Shaping an antibody to a bacterial sulfate transporter

This site on a sulfate transporter from Salmonella enterica combines greasy helical surface, exposed backbone and positively charged side chains. An antibody must cover the nonpolar parts without crowding them or leaving polar groups stranded away from water. All structures and outcomes here reflect a computer model's view of the interface, not laboratory measurements.

The target sequence is: MTPQLTWTREAGTLMLAGELDQDVLTPLWDARVEAMTGVTRIDLSQISRVDTGGLALLAHLVNQAKKTGQCRVAVWR

The starting antibody Fv is: VH: QVQLVQSGAEVRKPGASVKVSCKASGDTFPVLLTSWVRQAPGQGLEWMGGILPVNEEPNYAQAFQGRVTITANESTSTAYMELSSLRSEDTAIYYCAREGGIRDGLGYWGAGTLVTVSS VL: DIQMTQSPSTLSASIGDRVTITCRASEGIDNYLAWYQQKPGKAPKLLIYKASNLQSGAPSRFSGSGSGTDFTLTISSLQPDDFATYYCQQDYTEIFTFGGGTKLEIK

Predicted starting complex, target first:
């Protein structure tokens, strides 16, 4: 079964693909610390759909990066 | 569920500036685009610019580059649009609008702020 | 900035008619096109996003099609409530643009 949300990290960019929604976000939530390590940019260009849960996760990731004193995290669309 | 509350009507003289605010509800303000769209009497919709608050870098339509400044305050979930060097043709209703998702169109709209520029 | 050309600028039709409104982009925008309905004195209301997705709460008689540069909004059976002005808008780039609008008048 192919996951409906996937991510990869390349050169400081966290690239998300698929659907960013409440039903499929738990694996990314569980991995949030590791996935965001060294990330300055989140790329959503391959996300086809976002719901309120997905938006809340995204807001959390960018706020968490701010609180830890990391580089600013920008969101590409 | 998302509400956009805009500041009240403004009257200005030519050459002045005006700043309109747009307060959003909810905790997704930083990651959803907020746009400013104006409509002069009897005219169509004109996109002025927008900001993704987390990026802190607005984008502006070419026609407004140099006259418009769009900012966001994440702690108050409020976006601002300031238009300078006002002319009578800037008389319009100014809307803020917000995406409901990523490139899912502007799903939420404020009620608009009338700005009147007259001598 | 990407230019959006709507046609016609004004359209008259009878209740029950099938109505089509077109929108052309000056360069390819994939399917990143939205349609809005605006009634006098009101803010615009989103109808269609990503060319063909019906917004929640929009009547099922509205549909959108197209990709690339040519897009169509269709009302399958015109109702009295559909008297309004319709706008297309691209969100393909960071610089959005609206079409000039189509005023739909019901005979």
């Amino acid at each position: 079964m192919t996951p409906q949300l996937t991510w990869t990290r390349e050169a400081g960019t966290l690239m998300l693909a698929g659907e960013l929604d409440q039903d499929v976000l738990t694996p990314l939530w569980d991995a949030r610390v590791e996935a965001m390590t060294g990330v300055t940019r989140i790329d959503l260009s391959q996300i086809s759909r976002v719901d309120t849960g997905g938006l809340a996760l995204l807001a959390h990731l960018v706020n968490q990066a701010k609180k830890t004193g990391q580089c600013r995290v920008a969101v590409w669309r | 569920q998302v509400q956009l509350v805009q500041s009240g009507a403004e009257v200005r003289k030519p050459g002045a500036s005006v700043k309109v605010s747009c307060k959003a509800s909810g905790d997704t303000f930083p990651v959803l685009l907020t746009s400013w769209v104006r409509q002069a009497p009897g005219q169509g919709l004109e996109w002025m610019g927008g900001i993704l608050p987390v990026n802190e870098e607005p984008n502006y339509a070419q026609a407004f580059q140099g006259r418009v400044t769009i900012t966001a305050n994440e702690s108050t979930s409020t976006a601002y649009m300031e238009l300078s060097s006002l002319r009578s043709e800037d008389t319009a209703i100014y809307y803020c609008a917000r995406e409901g998702g990523i490139r899912d169109g502007l799903g939420y709209w404020g009620a608009g702020t009338l700005v009147t520029v007259s001598s | 900035d990407i230019q959006m050309t709507q046609s016609p600028s004004t359209l008259s039709a009878s209740i029950g008619d099938r109505v089509t409104i077109t929108c052309r982009a000056s360069e390819g925008i994939d399917n990143y096109l939205a349609w809005y309905q605006q009634k006098p004195g009101k803010a615009p209301k989103l109808l269609i996003y990503k060319a063909s997705n019906l917004q929640s709460g929009a009547p099922s008689r509205f549909s959108g099609s197209g990709s690339g540069t040519d897009f169509t909004l269709t009302i399958s059976s015109l109702q009295p409530d559909d008297f309004a002005t319709y706008y297309c808008q691209q969100d393909y780039t960071e610089i959005f643009t609206f079409g000039g609008g189509t005023k739909l008048e019901i005979k």

HC and LC denote the antibody's heavy and light chains, each numbered sequentially. At the start, HC CDR-H1 lies on the target helix bearing L55, L58 and A59, CDR-H2 meets target V62 and the stretch from R72 to R77, and HC I102 in CDR-H3 rests against target L44, V50 and R77. This is the current lead, and each design modifies the best sequence found so far.

The sequence containing HC N55->D is predicted to bind the target far more loosely. In CDR-H2, the asparagine lies against target A74 and V75 and hydrogen-bonds to the V75 backbone. The variant yields no reliable pose, but aspartate cannot donate a hydrogen bond, and its charge may be costly to bury.

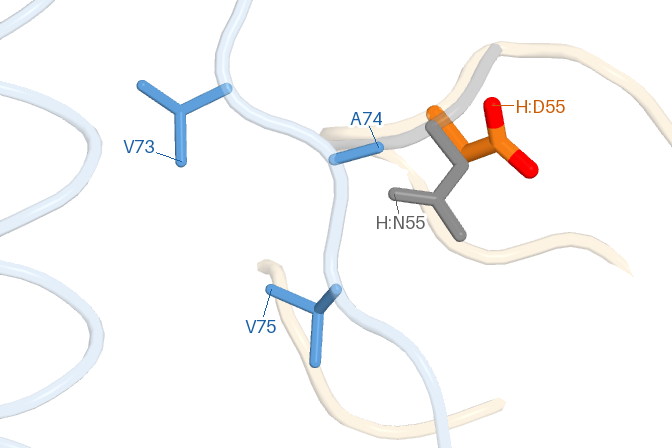
HC N55->D is overlaid on the earlier pose near target V73, A74 and V75, with the old side chain gray, the new one orange and target residues blue. In every panel, a dashed line is a polar contact in that particular model; the text goes by what most predictions agree on, which may be fewer bonds.

Carrying HC V54->L, the binder is predicted to bind worse than the current lead. This CDR-H2 valine sits against target V62 and V75. Leucine cannot be placed with confidence; it is also nonpolar, so its greater length is the likelier problem.

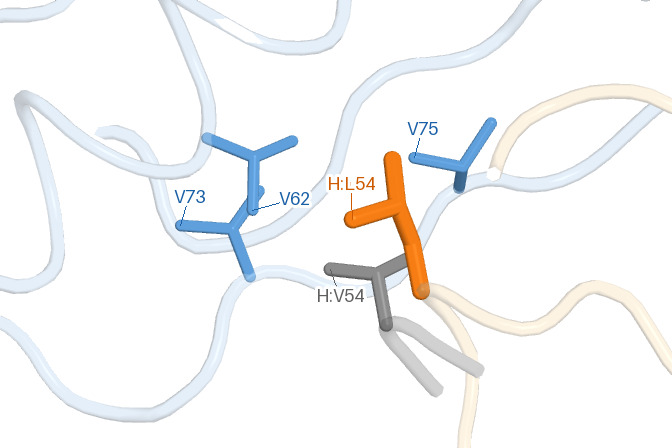
HC V54->L is shown with target V62, V73 and V75.

The next change is HC V31->D, and predicted affinity falls sharply. The CDR-H1 valine covers target L58 and A59. No dependable pose emerges, plausibly because a carboxylate would shed water there without finding a polar partner.

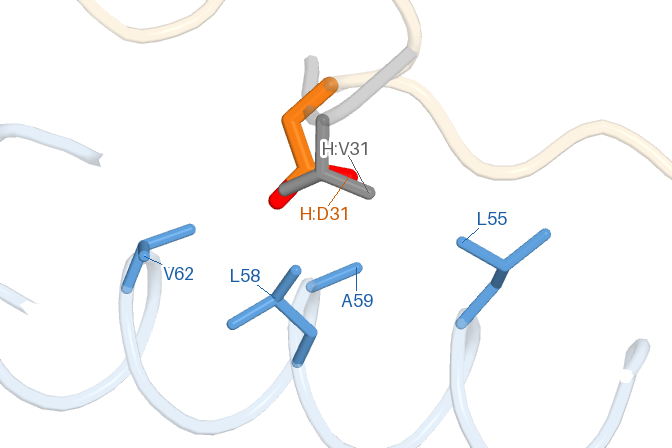
HC V31->D is overlaid on the earlier pose beside target L55, L58, A59 and V62.

HC V31->W/L52->W/N55->M/R103->E is a probable impairment of predicted binding, and a large one. It enlarges residues facing the helix and target V75 and R77, removes the asparagine's hydrogen-bonding amide, and reverses a charge near target R77. Without a trustworthy pose, no single change can be blamed.

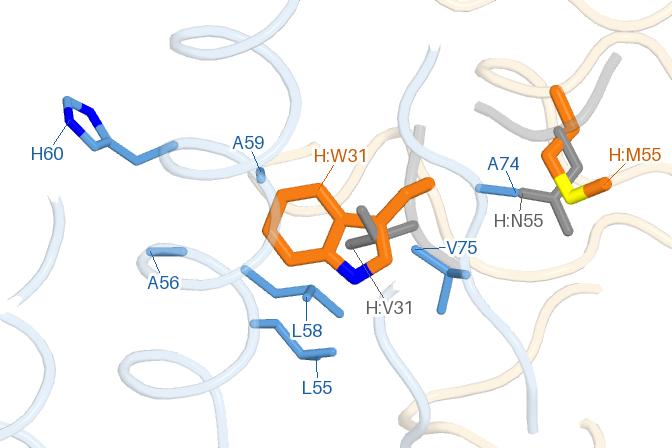
HC V31->W/N55->M is overlaid on the earlier pose near target L55, L58, A59, A74 and V75.

If the binder is given HC P30->D/V31->I/E56->D/D104->E, it is expected to bind better. Where proline made no steady contact, HC D30 forms a salt bridge with target K66. HC I31 keeps target L58 and A59 and adds L55. HC D56 gives up the salt bridge to target R72, while position 104 still only grazes target V50. Target L55 also gains HC I102 and loses close contact with HC T28. The new charge pair and fuller packing may explain the gain, though neither is tested alone. All four changes enter the current lead.

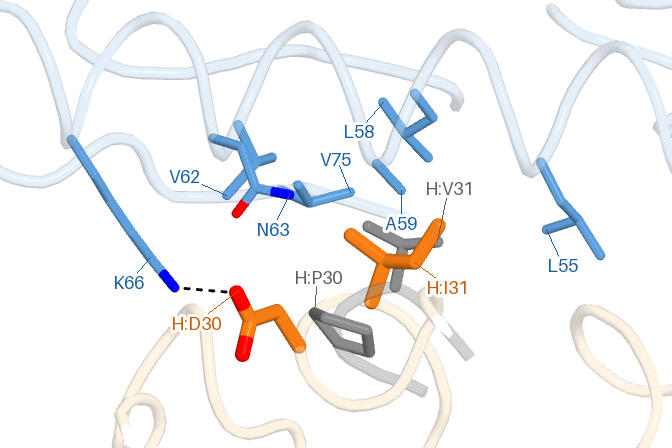
HC V31->I/P30->D is shown with target L55, L58, A59 and K66.

The sequence containing HC G100->D is predicted to bind about as tightly as the lead. Both residues merely brush target L55, so this CDR-H3 position seems peripheral. The change is not kept.

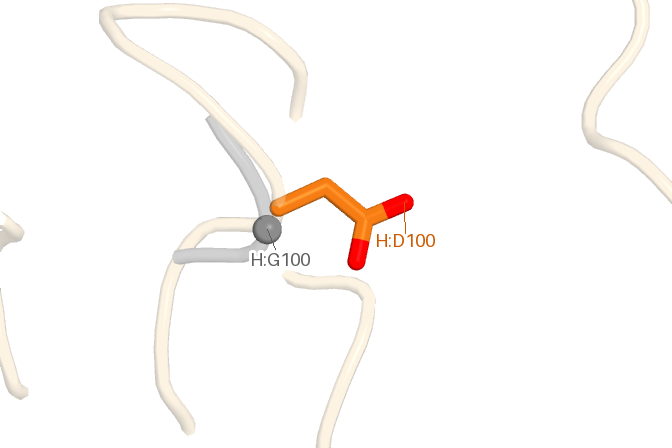
HC G100->D is shown with no target residue near enough to draw.

Carrying HC D30->S/I31->Y/L52->I/R103->Q, the binder is predicted to bind far worse. The changes remove the charge paired with target K66, put a large ring against the helix, and alter light contacts near target V75 and R77. The first two are reasonable suspects, but the pose is too uncertain to say.

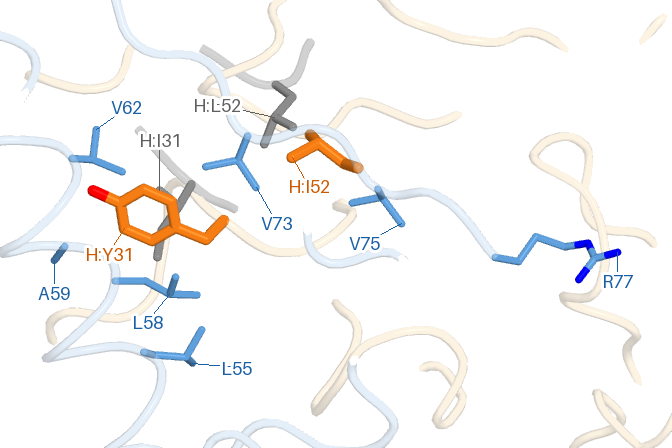
HC I31->Y/L52->I is shown with target L55, L58, A59, V75 and R77.

The next change is HC L52->E, and predicted affinity declines. Leucine lightly touches target V75 and R77, whereas glutamate skims V75 and W76 and makes no salt bridge with the arginine. These faint contacts explain little, though an unpaired charge beside nonpolar residues may carry a cost.

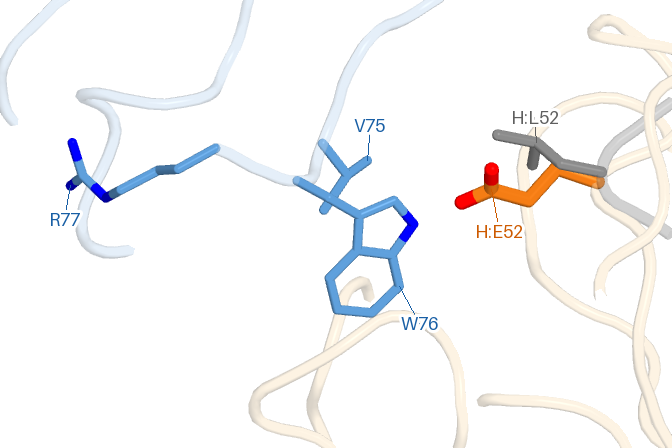
HC L52->E is shown with target V75, W76 and R77.

HC V54->T/G100->K/G101->R/E104->D probably makes little difference to predicted binding. Threonine, similar in shape to valine, keeps the contact with target V75 and the backbone hydrogen bond to R72, and trades packing on V62 for a hydrogen bond to the V73 backbone. The new basic residues only graze target L55, and HC D104 drifts from target V50. The lead stands.

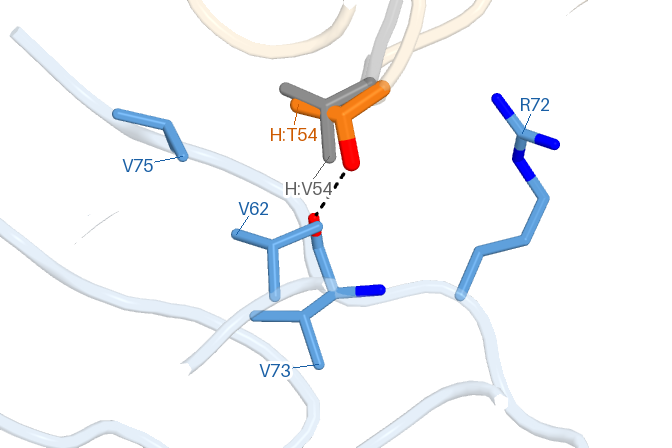
HC V54->T is shown with target V62, R72, V73 and V75.

If the binder is given HC I31->W, it is expected to bind far worse. Isoleucine fits against target L55, L58 and A59, while tryptophan gives no credible pose. The space apparently suits a modest aliphatic group, which also fits the earlier designs with a ring here.

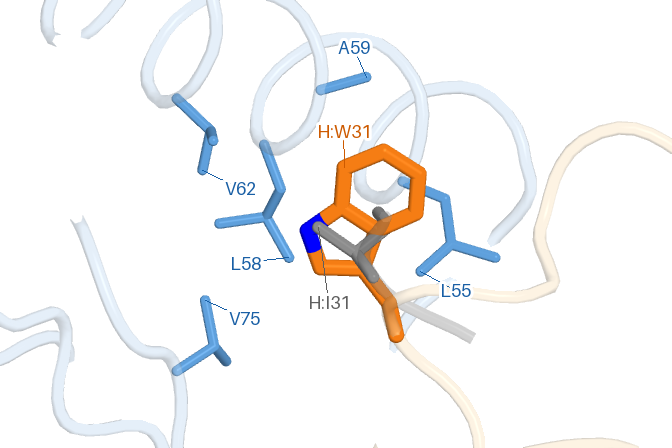
HC I31->W is shown with target L55, L58, A59 and V62.

The sequence containing HC L33->D/L52->E/V54->W/G101->Y is predicted to bind far more loosely. It puts acids near target R77, a ring near L55, and tryptophan where valine met V62 and V75. The pose is unresolved, but glutamate at 52 and a larger residue at 54 have each been unfavorable alone.

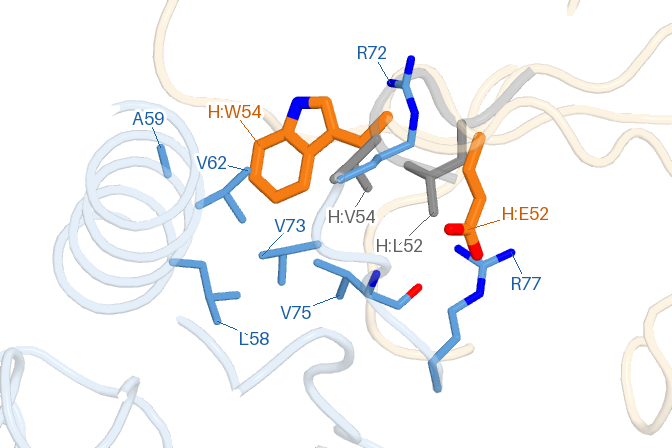
HC V54->W/L52->E is shown with target V62, V73, V75 and R77.

Carrying HC D30->Y, the binder is predicted to bind worse than the current lead. Tyrosine trades the salt bridge to target K66 for packing on A59 and V62 and a hydrogen bond to the A59 backbone. The pose shifts, moving HC V54 and N55 from target V75 toward V73. The new contacts apparently do not repay the lost ones.

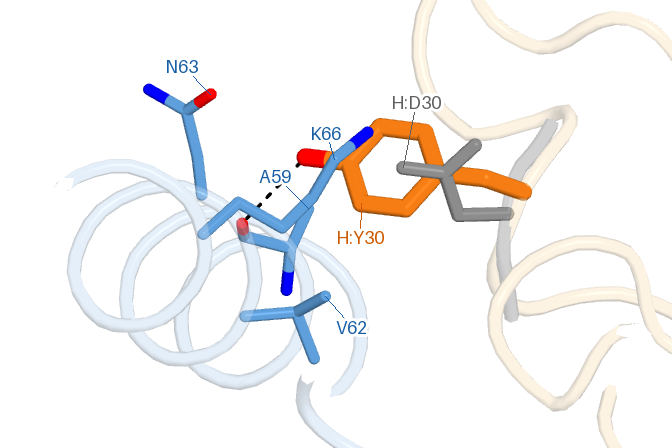
HC D30->Y is shown with target A59, V62, N63 and K66.

The next change is HC T28->F, and predicted affinity rises sharply. Threonine scarcely reaches target L55, but phenylalanine lies across L55, A56 and A59. The small alanines probably leave a shallow nonpolar surface that a flat ring can cover. This design becomes the current lead.

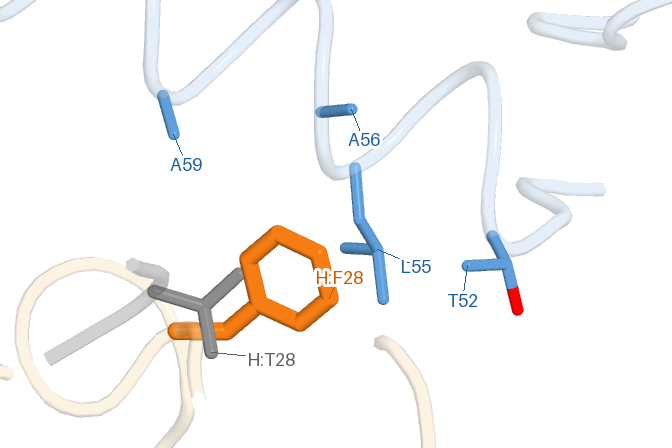
HC T28->F is shown with target T52, L55, A56 and A59.

HC N55->L is a probable impairment of predicted binding, and a severe one. Leucine keeps the contact with target A74 but loses the hydrogen bond to the V75 backbone. Since the residues are similar in size, the amide seems to be what matters.

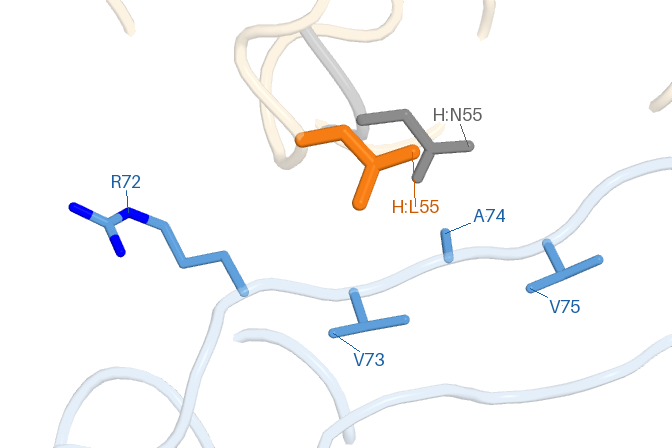
HC N55->L is shown with target R72, V73, A74 and V75.

If the binder is given HC L33->F, it is expected to bind better. Leucine only brushes target R77, whereas phenylalanine settles against W76, an aromatic pairing that may account for the gain. Its surroundings adjust too: HC I102 and R103 reach target V75, HC V54 leaves V62, and HC N55 now lies against R72 and bonds to the V73 backbone. The change is carried forward.

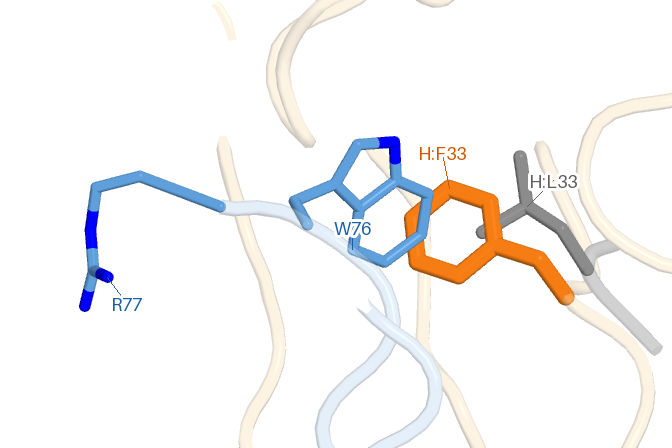
HC L33->F is shown with target W76 and R77.

The sequence containing HC N55->Q is predicted to bind far more loosely. Glutamine loses the packing on target R72 and the bond to the V73 backbone, only skimming V73 and A74, and a salt bridge between HC E57 and target R72 also disappears. The extra methylene probably puts the amide out of position.

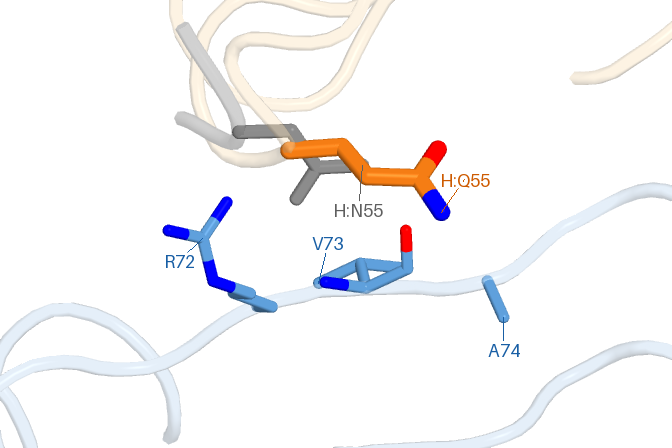
HC N55->Q is shown with target R72, V73 and A74.

The best design overall carries HC T28->F/P30->D/V31->I/L33->F/E56->D/D104->E. It has a confidently modelled interface and is predicted to bind far better than the start.

Its sequence is: VH: QVQLVQSGAEVRKPGASVKVSCKASGDFFDILFTSWVRQAPGQGLEWMGGILPVNDEPNYAQAFQGRVTITANESTSTAYMELSSLRSEDTAIYYCAREGGIREGLGYWGAGTLVTVSS VL: DIQMTQSPSTLSASIGDRVTITCRASEGIDNYLAWYQQKPGKAPKLLIYKASNLQSGAPSRFSGSGSGTDFTLTISSLQPDDFATYYCQQDYTEIFTFGGGTKLEIK

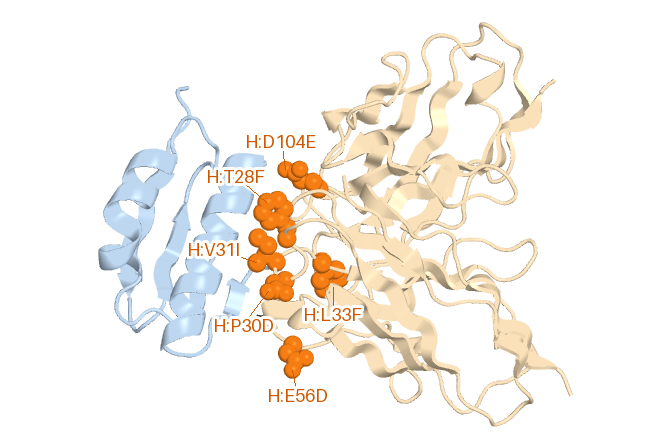
The final complex is shown with the target pale blue, the binder pale orange and the changed side chains as orange spheres.

For this target, the predictions favor nonpolar cover on the helix around L55, A56, L58 and A59, with an aromatic ring at HC 28, a modest branched side chain at HC 31, and HC I102 alongside. They favor phenylalanine at HC 33 against target W76, which LC CDR-L3 also contacts in the final model. Target K66 is met by acids at HC 30 and 74, and target R72 by HC E57. Along the target's exposed backbone, HC 55 needs the short amide of asparagine and HC 54 a small branched residue. The predictions disfavor charge or large rings at HC 31, extra bulk at HC 54, glutamate at HC 52, tyrosine at HC 30, and every tested replacement of HC N55.